# Reading an Interface: Nanobody Mutations Against Ferredoxin:Thioredoxin Reductase

The target is ferredoxin:thioredoxin reductase, or perhaps one domain of it. Every structure and every outcome here comes from a structure prediction model; no assay has measured binding.

Target sequence: MSKTKKEKNIEDTRKFVEMVAKKNAWKLTRDVEFLDSIIDGLNANYNRYGYYSCPCRDGDGVKEEDKDIICPCDYCIPDQEEYGHCYCGLYLTQDFYDSGKETQGIPERRPL

Starting nanobody sequence: EVQLVESGGGLVQAGGSLRLSCVASGIVRNMNIMAWYRQPPGNERDWVATIFARVDVYADSVKGRFTVSRDNAKNTLYLQMNSLEPEDTATYYCWDFYNNIWGQGTLVTVSS

Modelled complex:
């Protein structure tokens, strides 16, 4: 029904993720169902906190404290350089995408 | 090495409830992202639910009926299934993102 102008729905969040990938020349995970679950998690976090906090991390819920884990997180590029994909497995390098390999967990690069 | 073992499946009447367990054994690290999938007889594996660090998300077909939860002290992921329907008949698998491993599955049969 009627919503405030600041709420995000799943489609808004999907467009955001696709735009981030396009702007950075990244690919999205080939696992469509996992992709959908991450988009759902990002959307829930946005509506809860007011920003797209990483669903794979336990943020503080304070934007200034969570800046390094707002999607795309500060660790995304070094993780992609080392492992071919980011911590959540959402964003992939072109080479990783082309390899057809599945994403998996990588060590936490966040200093906390 | 981490291994996942599902249990709790069985035969249940429509409208009934079951609780599935997925016990992780070995050196368990970073269980922030785990999921339940199911494979109906003769069909592809379908996503059911994902638990993230602070949010859980569900496929539309199970929202309001299924609840995922986690007991970190027991390294156990749960799926509480209520109001079961014959369409829920499937082998249910747990999946751990970090290690990219699957359990062996537990069969749920819902009779009318």
């Amino acid at each position: 029904m009627s919503k405030t102008k600041k709420e995000k729905n799943i489609e808004d969040t999907r467009k955001f993720v696709e735009m981030v990938a396009k702007k950075n020349a990244w690919k999205l995970t080939r696992d469509v169902e996992f992709l959908d679950s991450i988009i759902d998690g990002l959307n829930a976090n946005y509506n809860r906190y007011g920003y797209y906090s990483c669903p794979c991390r336990d943020g503080d819920g304070v934007k200034e404290e969570d800046k390094d884990i707002i999607c795309p997180c500060d660790y995304c590029i070094p993780d992609q350089e080392e492992y071919g994909h980011c911590y959540c497995g959402l964003y992939l390098t072109q080479d990783f995408y082309d390899s057809g390999k599945e994403t998996q967990g990588i060590p936490e690069r966040r200093p906390l | 090495e981490v291994q996942l073992v599902e249990s709790g499946g069985g035969l249940v009447q429509a409208g009934g409830s079951l609780r599935l367990s997925c016990v992780a054994s070995g050196i368990v690290r970073n269980m922030n992202i785990m999921a339940w999938y199911r494979q109906p007889p003769g069909n592809e594996r379908d996503w059911v639910a994902t638990i993230f660090a602070r949010v859980d998300v569900y496929a539309d077909s199970v929202k309001g009926r299924f609840t995922v939860s986690r007991d970190n002290a027991k390294n156990t992921l749960y799926l509480q299934m209520n109001s079961l329907e014959p369409e829920d008949t499937a082998t249910y698998y747990c999946w751990d993102f970090y290690n990219n491993i699957w359990g062996q599955g537990t069969l749920v049969t819902v009779s009318s």

Residues are numbered sequentially along each chain, not by an antibody scheme.

The starting design lies across target helices that include E33, S37 and D40, and across loops around P55 to D58 and T103 to P107. From CDR1, N30 hydrogen-bonds to the target's Y87 and I33 packs against its C56. In CDR2, F52 covers S37, I38, P55 and C56, while R54 forms a salt bridge with D58. In CDR3, W95 rests on F34, F97 reaches F34, C88, T103 and Q104, and Y98 meets G105 and I106. At the framework edge, W47 contacts E33 and S37, and the binder's D46 sits near E33, a like charge.

Each candidate below is compared with the parent sequence, which is the best design so far. A candidate that improves on it in prediction becomes the new parent.

## F52->G

Problem: In CDR2, the mutation F52->G replaces a large aromatic side chain with a single hydrogen. How does the candidate compare with the starting design?

Solution: It is a poorer predicted binder, so the parent sequence stays. F52 packed on the target's S37, I38, P55 and C56. The model does not place G52 with confidence, but glycine has no side chain to cover those residues, which probably explains the loss.

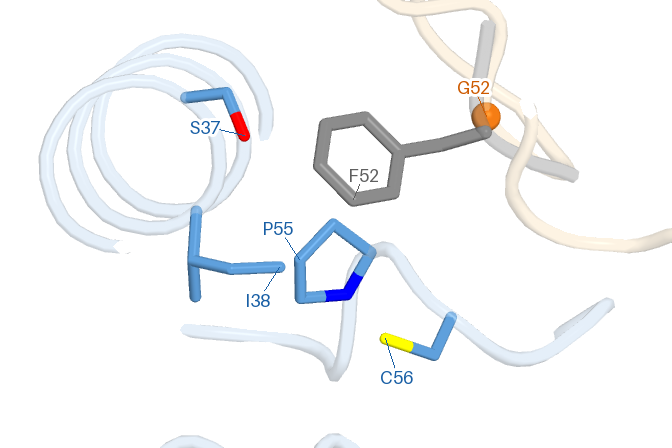
Close-up of F52->G with the target's S37, I38, P55 and C56; the old side chain is gray, the new one orange and the target's residues blue. The close-ups each come from a single predicted structure, whose polar contacts are dashed; the discussion ignores those that don't recur across predictions.

## Y98->R

Problem: Y98, in CDR3, becomes arginine, exchanging a neutral aromatic ring for a long, charged chain. Does the target accept it?

Solution: The candidate underperforms the parent sequence in silico and is not carried forward. Y98 packed on the target's G105 and I106, and its backbone hydrogen-bonded with the backbone of G105. The position of R98 is uncertain in the model. A likely reason is that a positive charge is a poor replacement for an aromatic ring beside nonpolar I106.

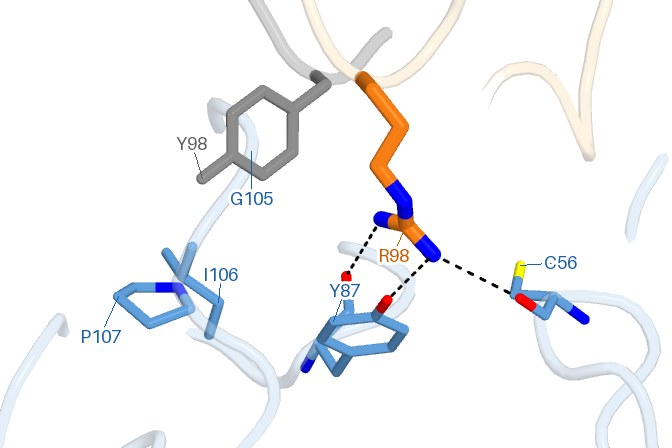
Close-up of Y98->R with the target's C56, Y87, G105, I106 and P107.

## A53->P

Problem: The CDR2 mutation A53->P puts a rigid ring where there was one methyl group. Is this a better or a poorer predicted binder?

Solution: It is a better one, and it becomes the parent sequence. A53 packed on the target's R57 and D58 and shared a backbone-to-backbone hydrogen bond with P55. P53 no longer shows that bond, but it keeps both packing contacts and adds C56. The larger nonpolar surface may outweigh the lost bond.

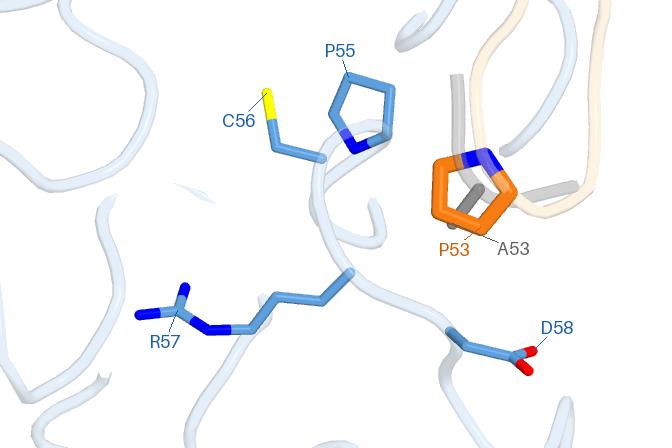
Close-up of A53->P with the target's P55, C56, R57 and D58.

## N30->H

Problem: N30 sits in CDR1. What follows when this small polar residue becomes histidine?

Solution: Almost nothing: the candidate is level with the parent sequence in silico, and the parent stays. N30 hydrogen-bonded to the target's Y87, whereas H30 holds no lasting contact with the target. The inference is that this hydrogen bond contributed little to the prediction.

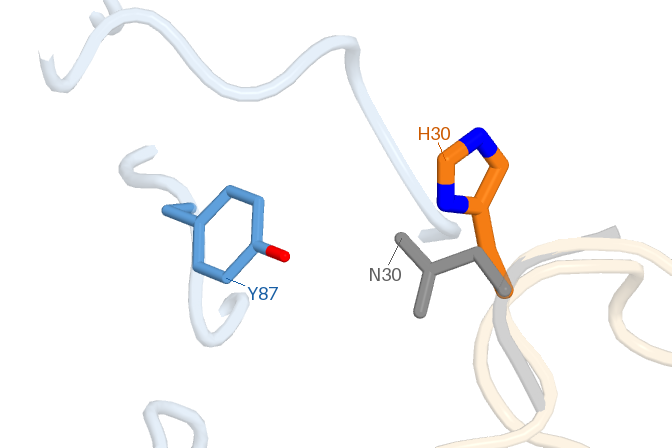
Close-up of N30->H with the target's Y87.

## R29->K + F52->M + Y98->H

Problem: Three mutations arrive together: R29->K in CDR1, F52->M in CDR2 and Y98->H in CDR3. Is the combination an improvement?

Solution: No, it is a poorer predicted binder, and the parent sequence is kept. R29 had no steady contact to lose, while F52 packed on the target's S37, I38, P55 and C56, and Y98 on G105 and I106. None of the three new side chains is placed reliably, so the contacts cannot show which mutation is responsible.

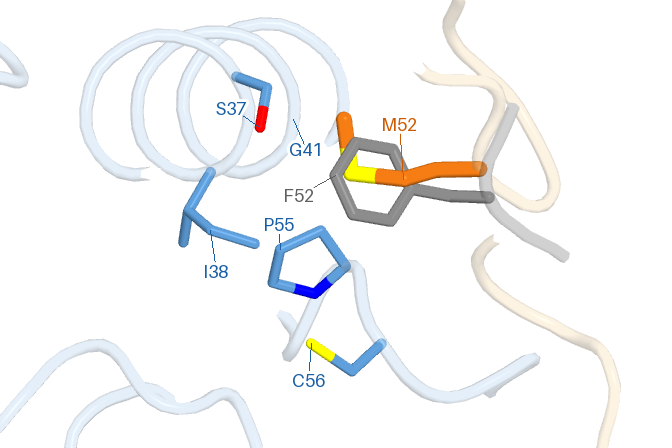
Close-up of F52->M with the target's S37, I38, G41, P55 and C56.

## T50->I + F52->Y + Y58->K

Problem: This candidate changes CDR2 alone, with T50->I, F52->Y and Y58->K. One mutation adds greasy bulk, one adds a hydroxyl and one adds a charge. What is the net effect?

Solution: The candidate is a far poorer predicted binder, and the parent sequence remains. T50 had only slight contact with the target's S37, and Y58 only slight contact with D40; F52 made the broad contact, with S37, I38, P55 and C56. The new side chains have no dependable positions in the model, and the loss cannot be assigned to any one of them.

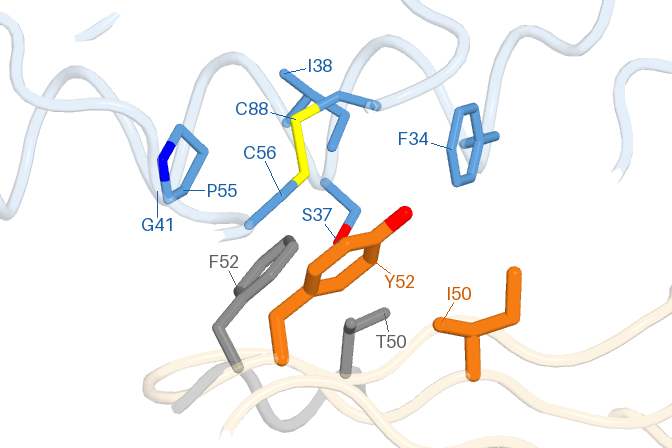
Close-up of F52->Y and T50->I with the target's F34, S37, I38, G41, P55, C56 and C88.

## I33->L + F52->M + Y98->H

Problem: F52->M and Y98->H return, now joined by I33->L in CDR1 rather than R29->K. Does the change of partner matter?

Solution: It does: this candidate is a better predicted binder and becomes the parent sequence. L33 packs on the target's F34 as well as C56. M52 keeps S37 and P55 but gives up I38 and C56, and H98 moves from G105 and I106 to Y87. Elsewhere, N32 gains a side-chain hydrogen bond to the backbone of C56, W47 loses contacts with E33 and S37, and D46 is no longer close to E33. Relief of that like-charge pairing may help, but the gain belongs to the trio. Either I33->L helps or R29->K harms, and the two trios cannot say which.

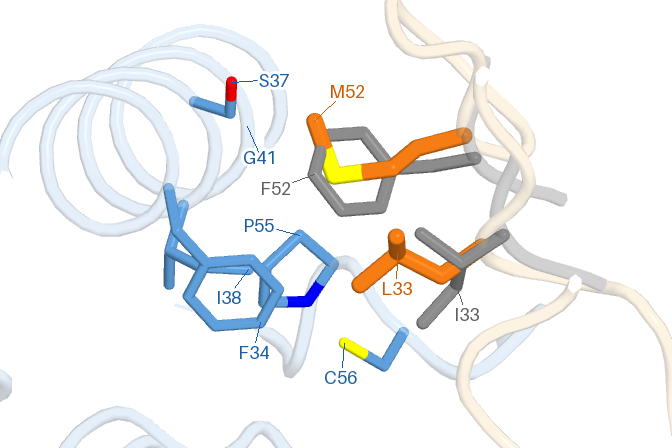
Close-up of F52->M and I33->L with the target's F34, S37, I38, G41, P55 and C56.

## V55->T

Problem: In CDR2, V55->T keeps nearly the same size and shape but trades a methyl group for a hydroxyl. Can so small a mutation register?

Solution: Yes, strongly: the candidate is a far better predicted binder, and it is the new parent sequence. Yet T55 packs on the target's G41 just as V55 did, and L33 even loses its contact with C56. Threonine's added polarity may suit this position, but the listed contacts do not account for so large a gain.

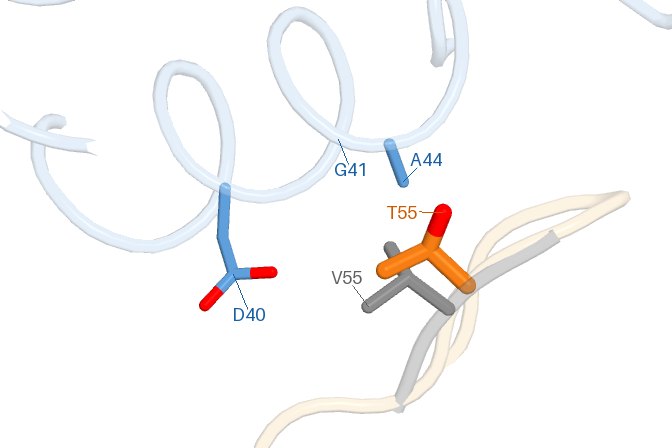
Close-up of V55->T with the target's D40, G41 and A44.

## N30->K

Problem: Position 30 in CDR1 is tried again, this time with lysine. Is a positive charge any different from histidine here?

Solution: It outperforms the parent sequence in silico and replaces it. As with histidine, the hydrogen bond to the target's Y87 goes and no steady contact takes its place. Lysine's charge may be favorable near a target surface with several acidic residues, though no specific partner appears in the model.

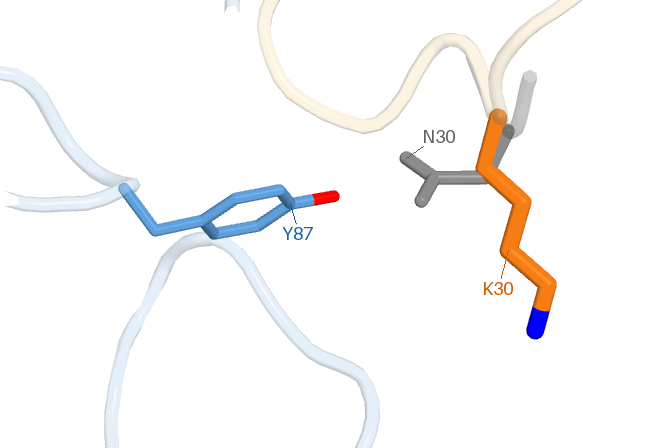
Close-up of N30->K with the target's Y87.

## T55->D + V57->K + F97->H

Problem: Two CDR2 mutations, T55->D and V57->K, are combined with F97->H in CDR3. Can the parent sequence absorb all three?

Solution: It cannot; the candidate is far poorer as a predicted binder and is set aside. T55 packed on the target's G41 and V57 on D40. F97 packed on F34, C88, T103, Q104 and G105, with a backbone-to-backbone hydrogen bond to G105. The replacements are not confidently positioned. Histidine is smaller and more polar than phenylalanine, which may contribute, but the three effects are not separated.

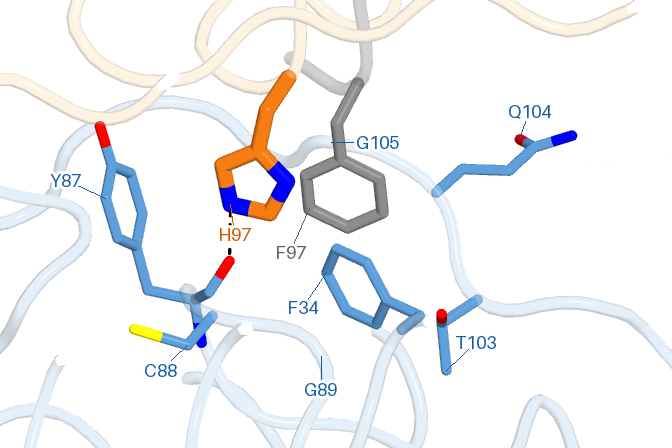
Close-up of F97->H with the target's F34, Y87, C88, G89, T103, Q104 and G105.

## W95->F

Problem: W95, in CDR3, becomes phenylalanine, so the side chain stays aromatic but shrinks. Is aromatic character enough?

Solution: Apparently not: the candidate is a far poorer predicted binder, and the parent sequence stands. W95 packed on the target's F34, and the model gives F95 no trustworthy position. Tryptophan's greater size is probably what the smaller ring fails to replace.

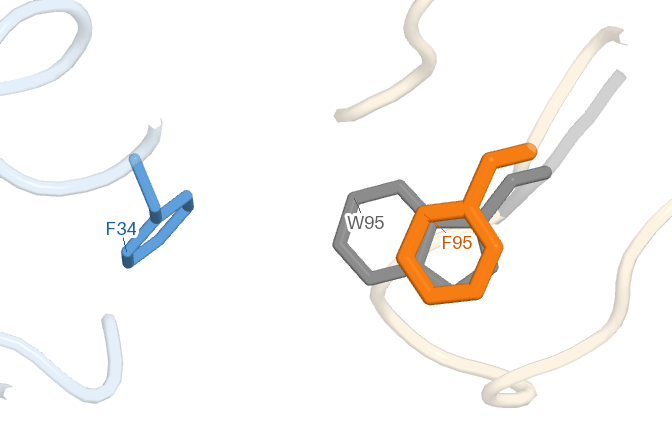
Close-up of W95->F with the target's F34.

## N32->I

Problem: The CDR1 mutation N32->I exchanges a polar side chain for a greasy one. Does the interface reward it?

Solution: The candidate falls far below the parent sequence in silico and is dropped. N32's side chain hydrogen-bonded to the backbone of the target's C56. I32 still packs on C56 but cannot make that bond, a likely cause of the loss. F97 also gives up its packing on G105.

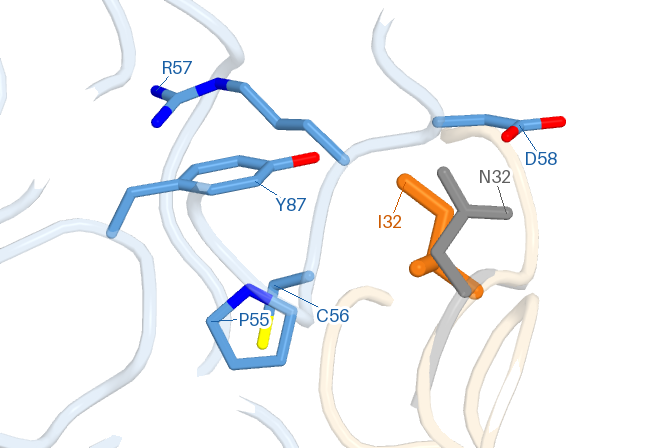
Close-up of N32->I with the target's P55, C56, R57, D58 and Y87.

## R29->V + W95->V + F97->D

Problem: One candidate combines R29->V in CDR1 with W95->V and F97->D in CDR3. What becomes of the interface?

Solution: This is a far poorer predicted binder, and the parent sequence is unchanged. In the parent, R29 hydrogen-bonds to the backbone of the target's G105 and packs on I106 and P107. W95 packs on F34, and F97 spans F34, C88, T103, Q104 and G105. No replacement has a position the model is sure of. Losing two large aromatic side chains probably hurts, though the shares of the three mutations remain unknown.

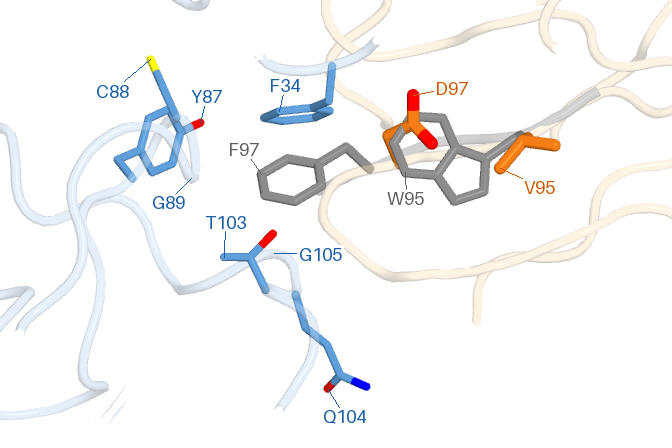
Close-up of F97->D and W95->V, with the variant laid onto the earlier design's pose, beside the target's F34, Y87, C88, G89, T103, Q104 and G105.

## F97->T

Problem: Now F97 changes alone, to threonine, which is small and partly polar. Can the rest of CDR3 compensate?

Solution: The prediction says no: the candidate is far poorer than the parent sequence, which is retained. F97 packed on the target's F34, C88, T103, Q104 and G105, and T97 has no well-defined position. Threonine is probably too small to cover that span.

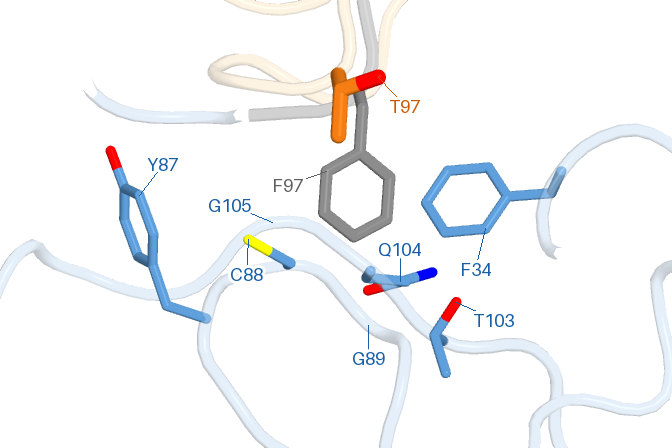
Close-up of F97->T, with the variant laid onto the earlier design's pose, beside the target's F34, Y87, C88, G89, T103, Q104 and G105.

## N32->K

Problem: Lysine takes position 32 in CDR1. Unlike isoleucine, it can form hydrogen bonds. Is that sufficient?

Solution: No, the candidate is again a far poorer predicted binder, and the parent sequence stays. K32 packs on the target's C56, and L33 gains contact there too, yet the hydrogen bond from N32 to the C56 backbone is gone. As with isoleucine, the missing bond is the likeliest reason.

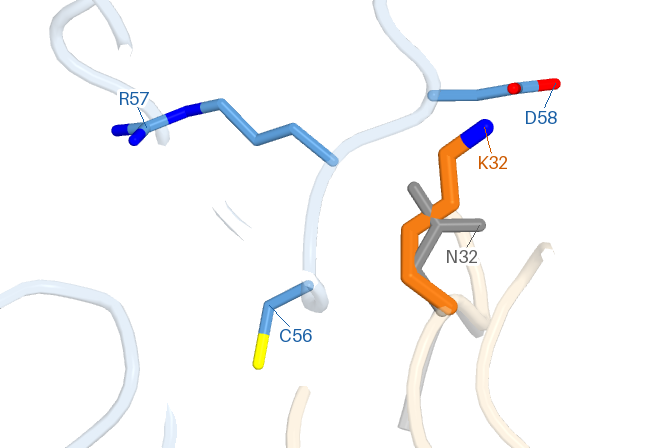
Close-up of N32->K with the target's C56, R57 and D58.

## W95->M

Problem: At W95 in CDR3, methionine offers a flexible, nonpolar chain in place of the double ring. Does it fill the role?

Solution: The candidate far underperforms the parent sequence in silico and goes no further. W95's packing on the target's F34 disappears, and M95 finds no lasting contact. M52 gains contact with G41, which evidently does not compensate. Methionine, like phenylalanine, is smaller than tryptophan, and that may again be the problem.

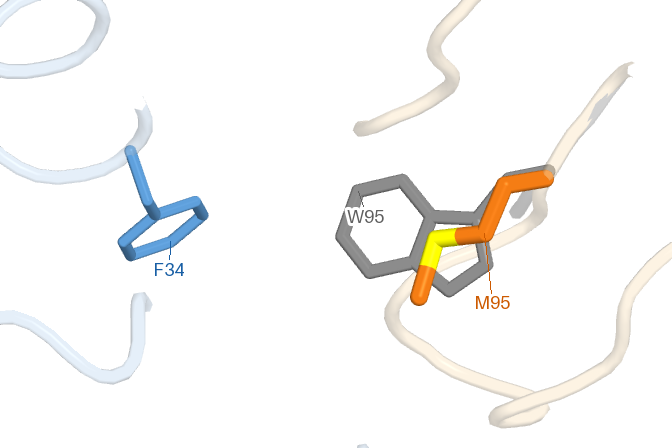
Close-up of W95->M with the target's F34.

## F97->L

Problem: Leucine at position 97 in CDR3 is nonpolar like phenylalanine, but smaller and not aromatic. Is greasiness alone adequate?

Solution: It is not, by this prediction: the candidate is far poorer, and the parent sequence remains. L97 still packs on the target's F34 and C88 but loses T103, Q104 and G105, along with the backbone hydrogen bond to G105. The lost reach suggests that phenylalanine's size matters here as well as its nonpolar character.

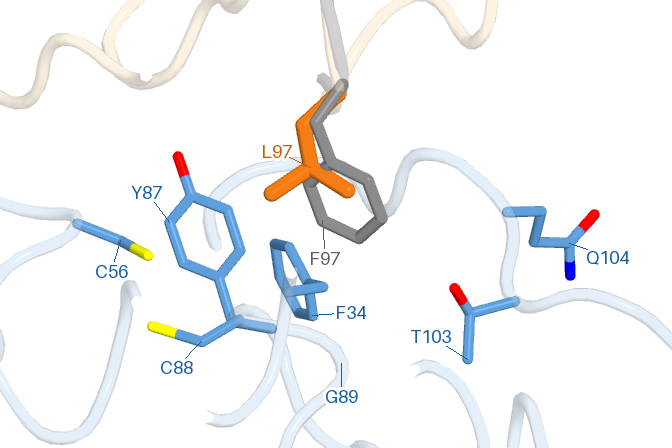
Close-up of F97->L with the target's F34, C56, Y87, C88, G89, T103 and Q104.

## M52->Q

Problem: In CDR2, M52->Q keeps a similar length but makes the side chain polar. Could a new hydrogen bond pay for that?

Solution: Not in this model: the candidate is a far poorer predicted binder, and the parent sequence holds. Q52 does hydrogen-bond to the backbone of the target's S37, and V57 gains packing on S37. Against that, M52's packing on P55 is lost, as are T50's hydrogen bond to S37 and T55's contact with G41. A polar side chain probably suits the spot beside P55 less well.

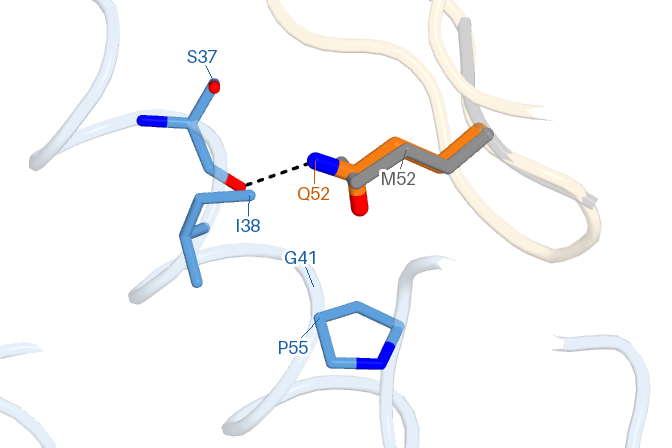
Close-up of M52->Q with the target's S37, I38, G41 and P55.

## N100->S

Problem: N100, late in CDR3, becomes serine, which is smaller but still polar. Does the lost size matter?

Solution: Hardly: the candidate matches the parent sequence in silico and does not replace it. N100 packed on the target's Q104 and hydrogen-bonded to the backbone of G105. S100 drops the packing but keeps the bond, which may be why the prediction holds steady.

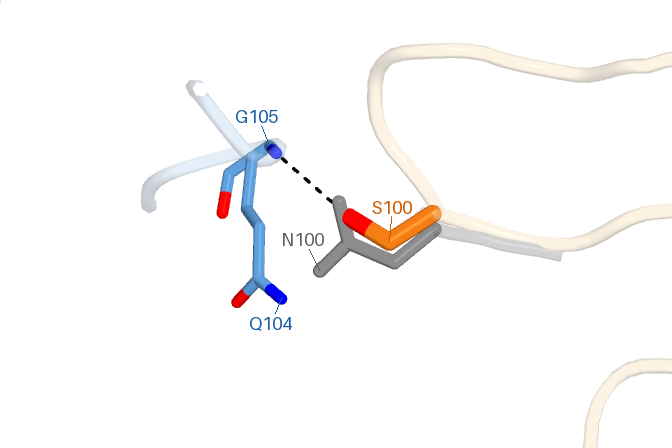
Close-up of N100->S with the target's Q104 and G105.

## The Final Design

The best design overall is the parent sequence established by N30->K. It also carries A53->P, I33->L, F52->M, Y98->H and V55->T, and it is a far better predicted binder than the starting design.

Final nanobody sequence: EVQLVESGGGLVQAGGSLRLSCVASGIVRKMNLMAWYRQPPGNERDWVATIMPRTDVYADSVKGRFTVSRDNAKNTLYLQMNSLEPEDTATYYCWDFHNNIWGQGTLVTVSS

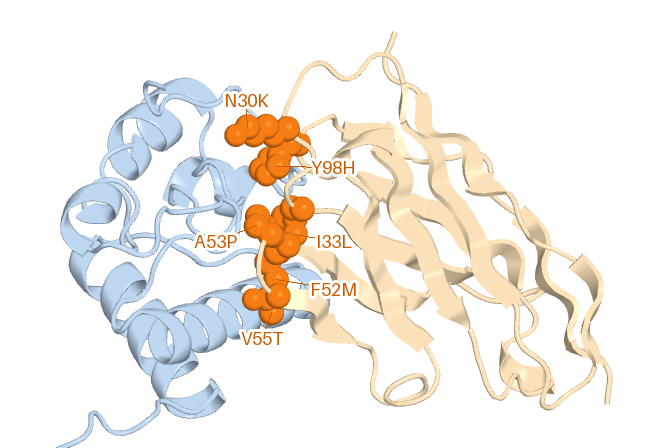
The whole final complex, with the target pale blue, the binder pale orange and the side chains that differ from the start shown as orange spheres.

## What This Target Wants From a Binder

The predictions favor a CDR3 anchored by two large aromatic residues. Position 95 wants tryptophan against the target's F34; phenylalanine and methionine, each tried alone, are both far poorer. Position 97 wants phenylalanine, reaching from F34 to G105. Threonine and leucine fail there on their own, and histidine and aspartate appear only in combinations that fail.

In CDR1, position 32 favors asparagine, whose side chain hydrogen-bonds to the backbone of C56. Neither packing nor charge makes up for that bond in the model. Position 30 is more tolerant: histidine is neutral and lysine helps, without a contact that explains why.

In CDR2, position 52 calls for a nonpolar side chain beside P55. Glycine and glutamine are poor choices, while methionine is acceptable in the right company. Proline at 53 and threonine at 55 are both favored, although the contacts leave threonine's large benefit unexplained.

Some advice must stay tentative. Arginine alone is unfavorable at position 98; histidine there, and leucine at 33, are supported only as part of a successful trio. R29 contacts G105, I106 and P107 in the final model, but it was never changed alone. At position 100, a small polar residue that keeps the hydrogen bond to G105's backbone seems enough.

Above all, the predictions advise against shrinking the CDR3 aromatics, giving up N32's hydrogen bond, or placing a polar side chain at position 52.